The surface this binder covers is a mixed one: part of a helix that ends in an exposed aromatic ring, the strands beside it, and short loops, with greasy patches lying close to both positive and negative charges. It belongs to the ferrous iron transporter FeoA-like domain-containing protein from unclassified Sulfurovum, and the binder is a nanobody, a single antibody domain that reaches its target mainly through three loops, CDR1, CDR2 and CDR3. Structures and outcomes alike are computed here, not measured, so whether any of these designs really binds is unknown. Residues are numbered sequentially along each chain as shown.

Target sequence: MLLNELDENTKAVITSINAGRELKSRLYSFGLTKGKEFKVKRYSLNKNVVEIEVDRSLVGLRRGESEKIEVEIIS
Starting nanobody: EVQLVESGGGLVQPGGSLRLSCAASGYTSSIIVMGWYRQAPGKGREFVAAINRGGSTYYADSVKGRFTISRDNSKNTVYLQMNSLRAEDTAVYYCAALDSLISGNDYWGQGTQVTVSS

Modelled complex:
């Protein structure tokens, strides 16, 4: 399932990133790699941005980014 | 408004070491990630290493165990210690500073050349 399909407060793990090299490199800089666990904190009011917690940091992802990240729910 | 100045590049033999520095100035309070990318001739720019505000570090698989990123918060400076250098590490190394959310502005240094050659 895609990261932007998760409900708030869901814990998940990244299983795949279906993005080009530039976007992958940016995501890697935030620690978003295959096998990384994270928690969905909240969505923007229009749901165009999802805020996740990874390694004690909050990272905002737009739909164009979050829809390219495959995940598996942990809890 | 954020300015990044890299230093520490050079020519080194295989197996050698270099330490890169990146000094940041300007409005740095919004930056949550600082890191290093590299671009070899004829190739695209690739992620090397990053450190977030909380001190967590991330590495490309190709450099894990050989490179170490660190930060001196008092100097707003990020370092990349590069050990066991190989010819394939030859590239221009760029410092980057990434704003927190929502495709914020990314800031890039001008790059420093690292050449690994016998």
């Amino acid at each position: 399932m895609l990261l932007n399909e998760l409900d708030e407060n869901t814990k998940a793990v990244i299983t795949s990133i279906n993005a080009g090299r530039e976007l992958k490199s940016r995501l890697y800089s935030f620690g978003l790699t295959k096998g990384k666990e994270f928690k969905v904190k909240r969505y923007s009011l229009n749901k165009n941005v999802v805020e996740i917690e990874v390694d004690r940091s909050l990272v905002g992802l737009r739909r164009g980014e979050s829809e390219k990240i495959e995940v598996e729910i942990i809890s | 408004e954020v300015q990044l100045v890299e230093s520490g590049g050079g020519l080194v033999q295989p197996g050698g070491s270099l330490r890169l520095s990146c000094a940041a100035s300007g409005y740095t309070s919004s930056i949550i990630v600082m890191g290093w990318y590299r671009q070899a001739p004829g190739k695209g720019r690739e992620f090397v290493a990053a450190i977030n505000r909380g001190g967590s570090t991330y590495y490309a698989d190709s450099v894990k165990g050989r490179f170490t990123i660190s930060r001196d918060n008092s100097k707003n400076t990020v370092y990349l210690q590069m050990n066991s250098l190989r010819a394939e590490d030859t590239a221009v190394y760029y410092c980057a500073a990434l704003d927190s959310l929502i495709s914020g502005n990314d800031y890039w240094g001008q790059g420093t050349q690292v050449t690994v050659s016998s």

In the starting model, the target's Phe30 is a meeting point. Ile32 and Val33 of the binder's CDR1, Tyr58 of CDR2 and Leu98 of CDR3 all pack on it. Two framework residues, Tyr37 and Phe47, sit against the target's helix around Ser25 and Ser29, while the binder's Tyr58 also hydrogen-bonds to the target's Asp55. Further along CDR3, Leu101 packs on the target's Val59 and Gly60, Ile102 on its Val49, and Asp106 forms a salt bridge with its Arg26. This is the first working design, and each mutant below is compared with the working design of its moment.

The first mutant carries two CDR3 substitutions, L101Y and S103R, and together they are predicted to boost binding. Leu101 packs on the target's Val59 and Gly60; Tyr101 packs on Val49 and Gly60 instead. Ser103 makes only slight contact with the target's Arg26 and Arg62, whereas Arg103 packs on Glu65 and forms a salt bridge with it. That pairing of opposite charges probably helps, though the two changes are not separated. Both are carried forward.

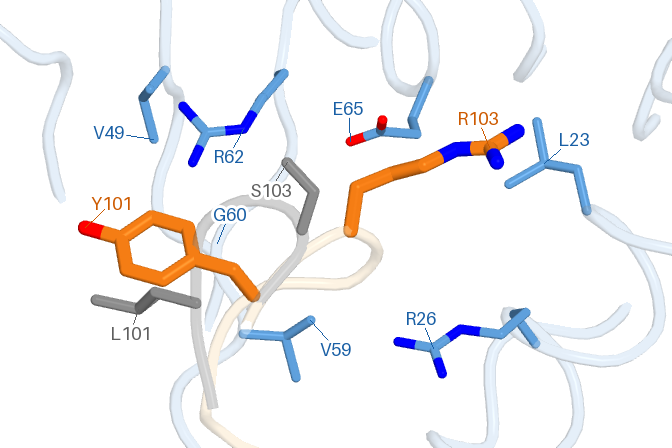
L101Y and S103R, with the old side chains gray, the new ones orange and the target's residues, including Val49, Gly60 and Glu65, blue. Throughout, dashed lines are the polar contacts of just the one model drawn; the text goes by what most predictions agree on, which may be fewer bonds.

Next come S56I in CDR2 and G104V in CDR3. The pair is predicted to diminish binding, so the working design stays as it is. Ser56 packs on the target's Asp55, and Gly104 lightly touches its Arg26. The model places neither replacement with confidence. Ile56 would set a greasy side chain beside an acid, a poor match in polarity that may contribute, but the share of each substitution is unknown.

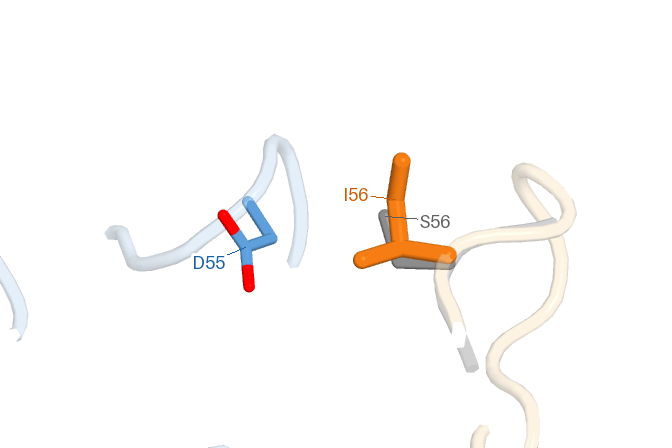
S56I beside the target's Asp55.

I102V, a single substitution in CDR3, is predicted to boost binding by a large margin and joins the working design. Ile102 packs on the target's Leu27, Phe30, Val59, Leu61 and Glu65, and its backbone hydrogen-bonds to Arg26 and Gly60. Val102 keeps all of this except the contact with Val59. Next door, Arg103 gains a backbone hydrogen bond to the target's Arg62 but loses its salt bridge with Glu65. This tally does not explain so large a gain; the smaller side chain may simply fit the crowded spot better.

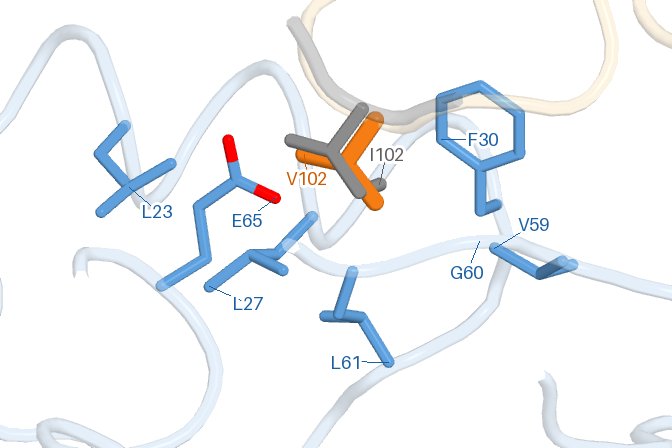
I102V among the target's Leu27, Phe30, Val59, Gly60, Leu61 and Glu65.

The following mutant, R103E, reverses a charge in CDR3. Binding is predicted to be greatly diminished, and the substitution is dropped. Arg103 packs on the target's Glu65 and makes a backbone hydrogen bond to Arg62. Glu103 still packs on Glu65, but now one acid faces another, and the backbone bond is gone. Repulsion between like charges is the likely reason, and because this substitution stands alone, the result belongs to it.

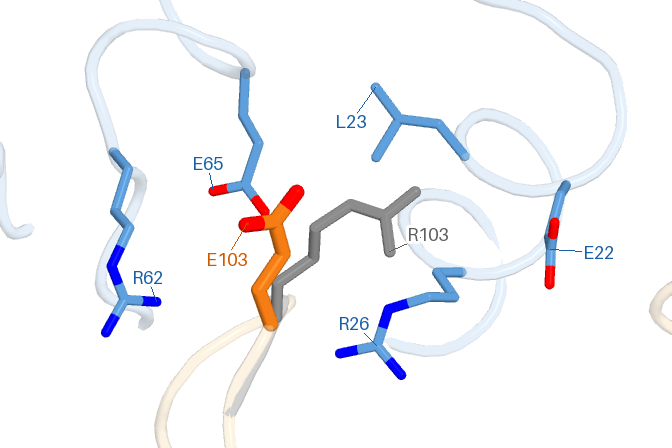
R103E near the target's Glu22, Arg26, Arg62 and Glu65.

In L98T with Y101G, two CDR3 side chains shrink together, and the pair is predicted to diminish binding greatly. The working design keeps Leu98, which packs on the target's Phe30, and Tyr101, which packs on Val49 and Gly60. Neither Thr98 nor Gly101 is placed confidently, so neither contact can be counted on. Both substitutions give up greasy or aromatic surface, which probably costs binding, but the mutant cannot say which loss matters more.

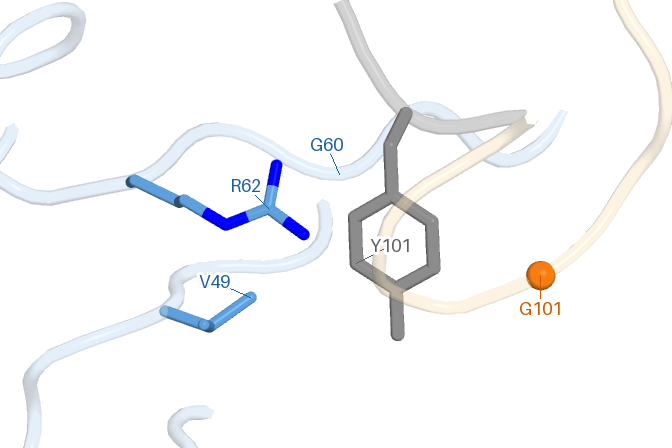
Y101G, laid onto the earlier design's pose, near the target's Val49, Gly60 and Arg62.

Y58G in CDR2 and S100A in CDR3 are tried together; the model predicts a large drop in binding, and neither is kept. Tyr58 packs on the target's Phe30, Gly31 and Asp55 and hydrogen-bonds to Asp55, while Ser100 pairs with Gly60, backbone to backbone. Neither replacement has a confident position. Glycine has no side chain with which to replace Tyr58's ring or its hydrogen bond, a likely source of harm, although the part played by S100A is not isolated.

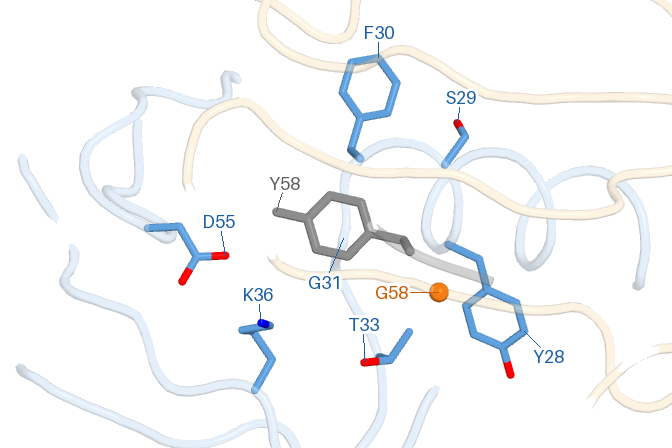
Y58G near the target's Phe30, Gly31 and Asp55.

With D99A, a lone substitution in CDR3, binding is predicted to be diminished, and Asp99 stays. This residue only grazes the target's Phe30. Ala99 even gains a backbone hydrogen bond to the target's Arg26, but its neighbors pay for it: Ser100 loses its backbone bond with Gly60, and Val102 loses its backbone bond to Arg26 and its packing on Leu27. Those losses probably outweigh the one gain.

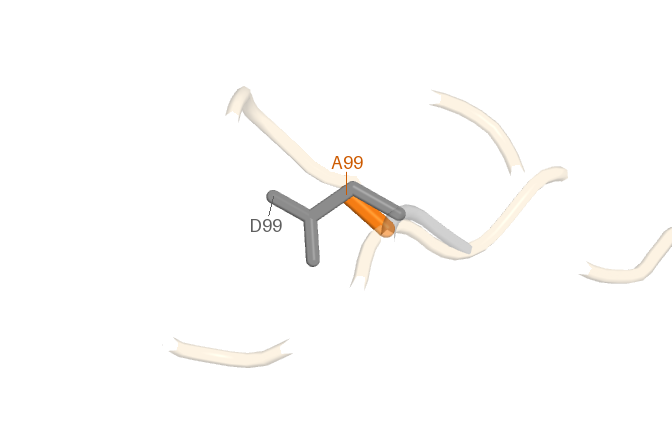
D99A, a position with no target residue close enough to be drawn.

I32Y and V33G change neighboring residues in CDR1. The mutant is predicted to bind far less well, and the working design is unchanged. Ile32 packs on the target's Phe30. Tyr32 does more, packing on Phe30, Ser57 and Val59 and hydrogen-bonding to the backbone of Phe30. Val33, however, packs on Ser29 and Phe30, and Gly33 makes no steady contact. Elsewhere, Arg103 regains its salt bridge with Glu65 but loses its backbone bond to Arg62, and both Ser56 and Leu98 lose their packing. The missing greasy side chain at 33 may outweigh what Tyr32 adds, though the pair leaves this open.

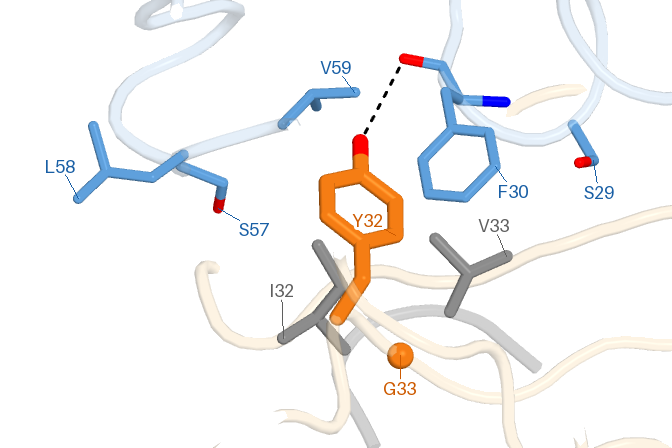
I32Y and V33G near the target's Ser29, Phe30, Ser57 and Val59.

V102W puts a large aromatic side chain in the middle of CDR3, and a large loss of binding is predicted. Val102 remains. Every contact it makes with the target's Arg26, Leu27, Phe30, Gly60, Leu61 and Glu65 disappears, and Trp102 packs on Arg42, Ser44 and Val49 instead. Arg103 also loses its contacts with Arg62 and Glu65. Tryptophan is probably too big for the space that valine fills.

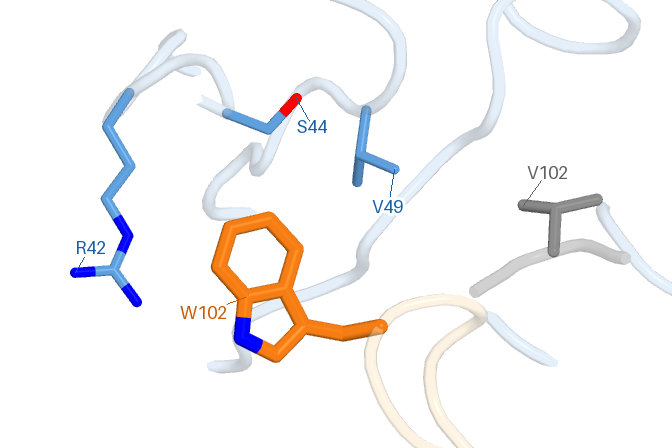
V102W near the target's Arg42, Ser44 and Val49, with the old binder laid onto the new pose.

At the start of CDR3, L98F is predicted to boost binding, and it enters the working design. Leu98 packs only on the target's Phe30. Phe98 packs on Phe30, Ser29 and Arg26, and nearby Tyr37 and Val102 gain packing on Ser25 and Arg26. The larger aromatic side chain likely helps by covering more of the target.

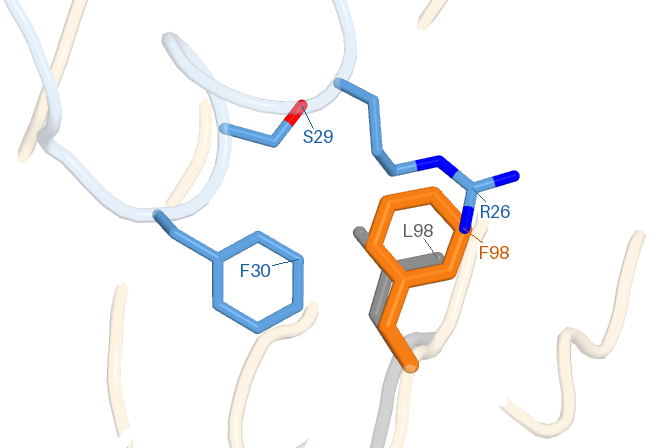
L98F near the target's Arg26, Ser29 and Phe30.

I32N in CDR1 is paired with D106E in CDR3, and the two together are predicted to boost binding. Both are carried forward. By this stage Ile32 has only a faint contact with the target's Ser57, and Asn32 has no steady contact at all. Asp106 forms a salt bridge with Arg26, and Glu106, one carbon longer and equally negative, keeps it. The contacts do not explain the gain, nor do they show which substitution brings it.

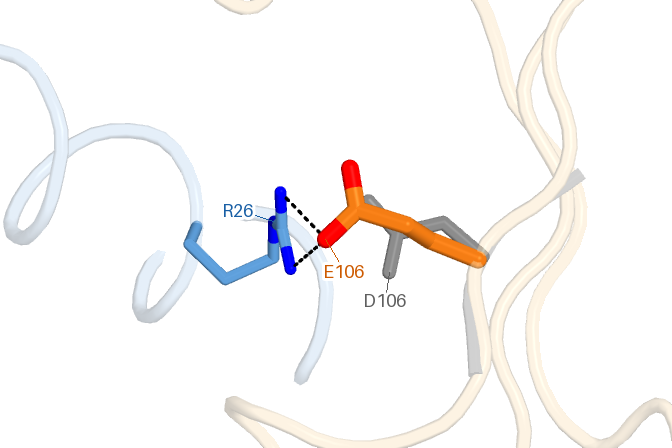
D106E facing the target's Arg26.

V102I and E106D both restore residues seen earlier. The combination is predicted to diminish binding, so Val102 and Glu106 stay. Ile102 picks up packing on the target's Val59 and gives up packing on Arg26, while its backbone bonds hold. Asp106 keeps the salt bridge with Arg26. Isoleucine also trails valine when position 102 changes alone, so its extra bulk may again be unwelcome, but a contribution from the shorter acid cannot be excluded.

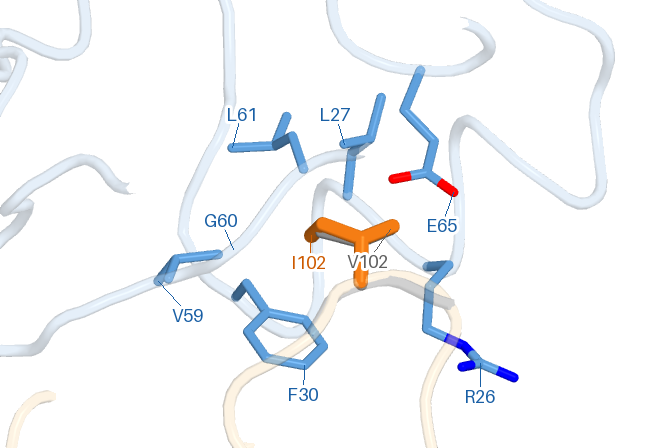
V102I among the target's Arg26, Leu27, Phe30, Val59, Leu61 and Glu65.

Y101F and V102L are conservative changes side by side in CDR3, yet binding is predicted to be diminished, and neither is adopted. Phe101 packs on the target's Val49 and Gly60 just as Tyr101 does, and Leu102 repeats every contact of Val102. The differences lie elsewhere: Val33 and Phe98 lose packing on Ser29, and a hydrogen bond to Ser57 passes from Asn52 to Asn32. Leucine's greater bulk may disturb its surroundings, but the loss of tyrosine's hydroxyl could matter too.

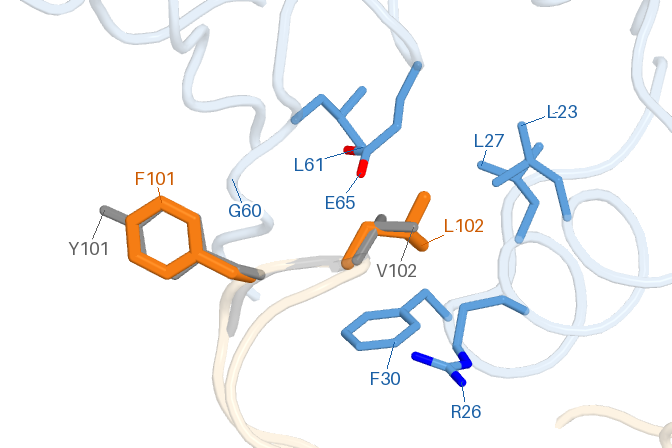
V102L and Y101F near the target's Arg26, Leu27, Phe30, Gly60, Leu61 and Glu65.

The mutant with Y101I and R103S is predicted to diminish binding, and the working design keeps its Tyr and Arg. Ile101 packs on the target's Gly60 and Arg62 but leaves Val49. Arg103, although close to the like-charged Arg26, forms a salt bridge with Glu22, packs on Glu65 and makes a backbone hydrogen bond to Arg62. Ser103 is left with hydrogen bonds to Arg62 and Glu65. An uncharged serine cannot replace the salt bridge, which probably accounts for part of the loss; the share due to Ile101 is unclear.

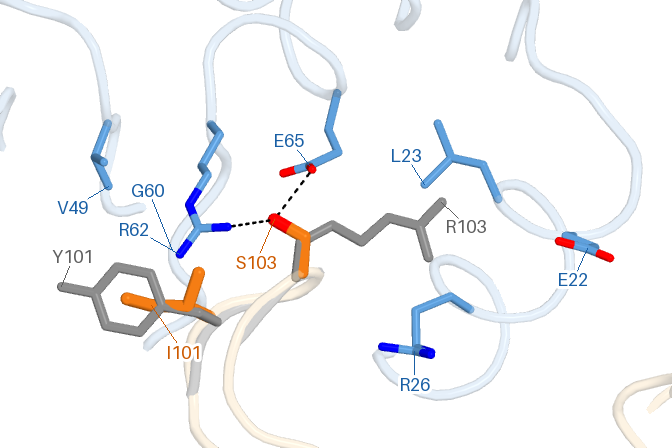
R103S and Y101I near the target's Glu22, Val49, Gly60, Arg62 and Glu65.

S100G, alone in CDR3, is predicted to leave binding about the same, and Ser100 is retained. Before and after, residue 100 pairs with the target's Gly60, backbone to backbone. That bond does not need a side chain, which fits the neutral result.

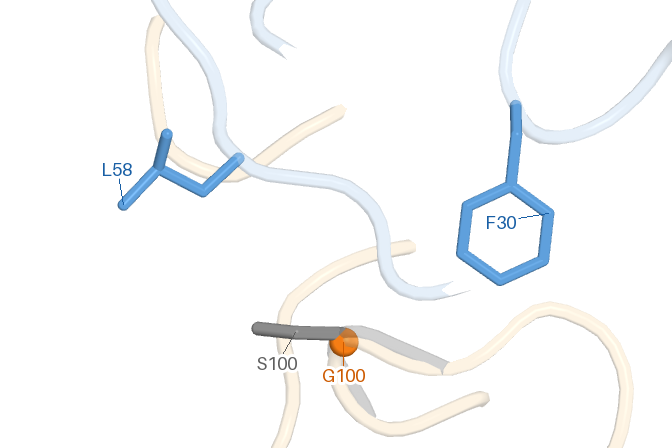
S100G near the target's Phe30 and Leu58.

S56N, in CDR2, is likewise predicted to make no real difference to binding, and the working design does not change. Ser56 packs on the target's Asp55; Asn56 lightly touches Asp55 and Ser57. One small polar side chain replaces another at a modest contact, so little is probably at stake.

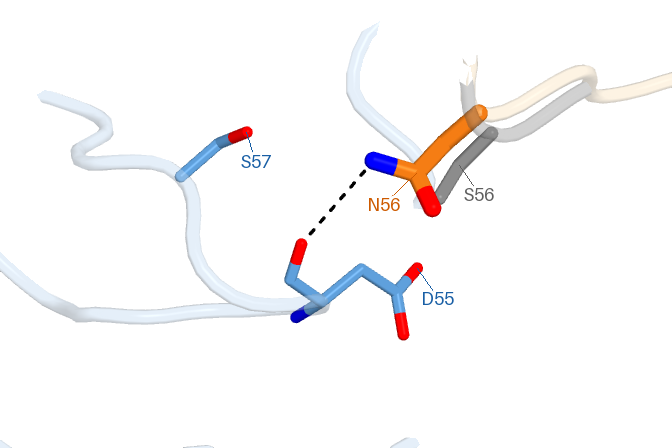
S56N near the target's Asp55 and Ser57.

E106W replaces an acid in CDR3 with a large aromatic residue. Binding is predicted to fall greatly, and Glu106 stays. Its salt bridge with the target's Arg26 is lost, and Trp106 only packs on that residue. Val33, Tyr37 and Phe98 each lose a packing contact as well. The missing negative charge opposite Arg26 is the likeliest cause.

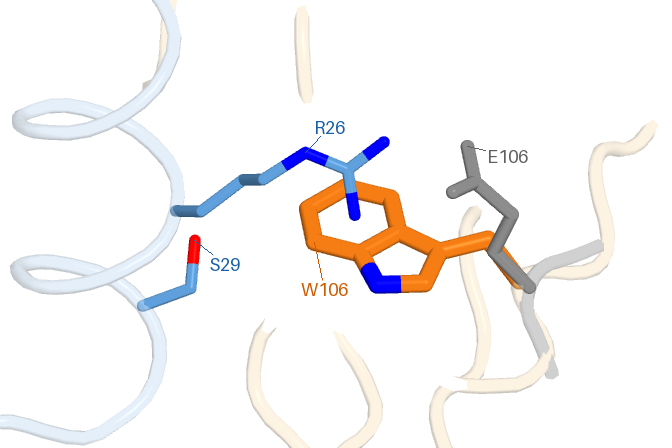
E106W near the target's Arg26 and Ser29.

V33Q in CDR1 and R103S in CDR3 form a pair for which a large loss of binding is predicted; neither is carried forward. Val33 packs on the target's Ser29 and Phe30. Gln33 keeps Phe30 and hydrogen-bonds to the backbone of Ser29. Ser103 hydrogen-bonds to Glu65 but gives up the salt bridge with Glu22 and the backbone bond to Arg62. Tyr37 shifts its hydrogen bonding from the backbone of Ser25 to Arg26, and Phe98 loses Ser29. Losing the charge at 103 probably hurts, while the effect of Gln33 cannot be separated from it.

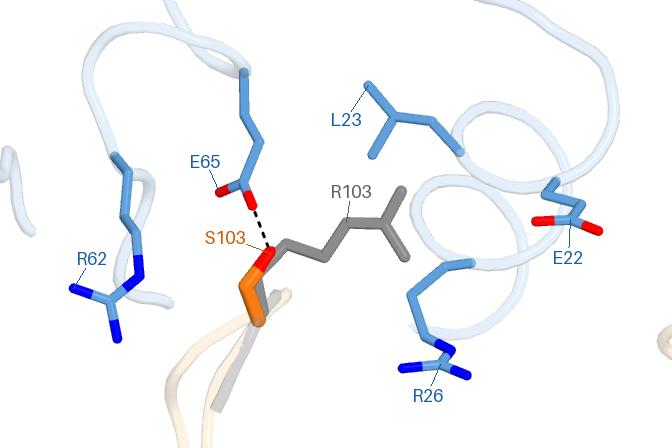
R103S near the target's Glu22, Arg26, Arg62 and Glu65.

The best design overall is therefore the working design that holds I32N, L98F, L101Y, I102V, S103R and D106E, and it is predicted to bind far better than the starting nanobody.

Final design: EVQLVESGGGLVQPGGSLRLSCAASGYTSSINVMGWYRQAPGKGREFVAAINRGGSTYYADSVKGRFTISRDNSKNTVYLQMNSLRAEDTAVYYCAAFDSYVRGNEYWGQGTQVTVSS

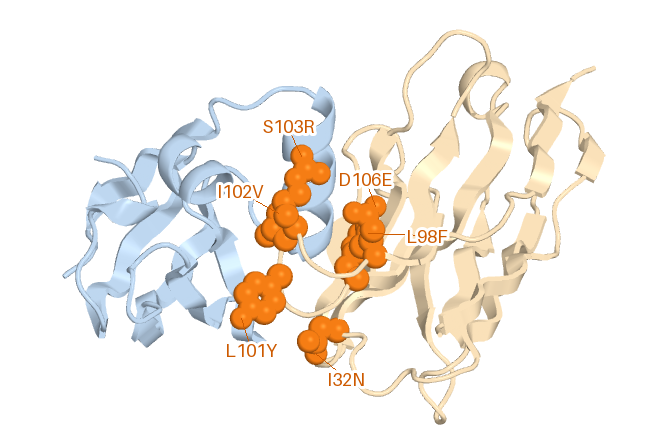
The whole final complex, with the target pale blue, the binder pale orange and the side chains that differ from the start as orange spheres.

For this target, the predictions favor a binder whose CDR3 carries most of the interface. Position 98 calls for a large aromatic side chain against the target's Phe30, Ser29 and Arg26. Position 102 calls for a compact greasy one: valine outdoes isoleucine and tryptophan when each is compared alone, and the mutant with leucine also does worse, though it carries a second change. Position 103 favors a positive charge near the target's Glu22 and Glu65; a negative one is clearly unfavorable, and serine appears only in losing pairs. Position 106 needs an acid facing Arg26, not a bulky aromatic, while the choice between glutamate and aspartate remains unsettled. Tyrosine is the best choice so far at 101, but every change there comes with another.

Outside that stretch, Tyr58 appears valuable for its contacts with Phe30 and Asp55, and Val33 for its greasy contact with Phe30, although both are tested only in pairs. Asp99 is worth keeping despite touching little itself. Positions 56 and 100 tolerate small changes, to asparagine and glycine respectively. Tyr37 and Phe47 hold the helix in the model but are never varied, so their importance is assumed, not tested. What to avoid is an acid near Glu22 and Glu65, excess bulk at 102, and the loss of the negative charge opposite Arg26.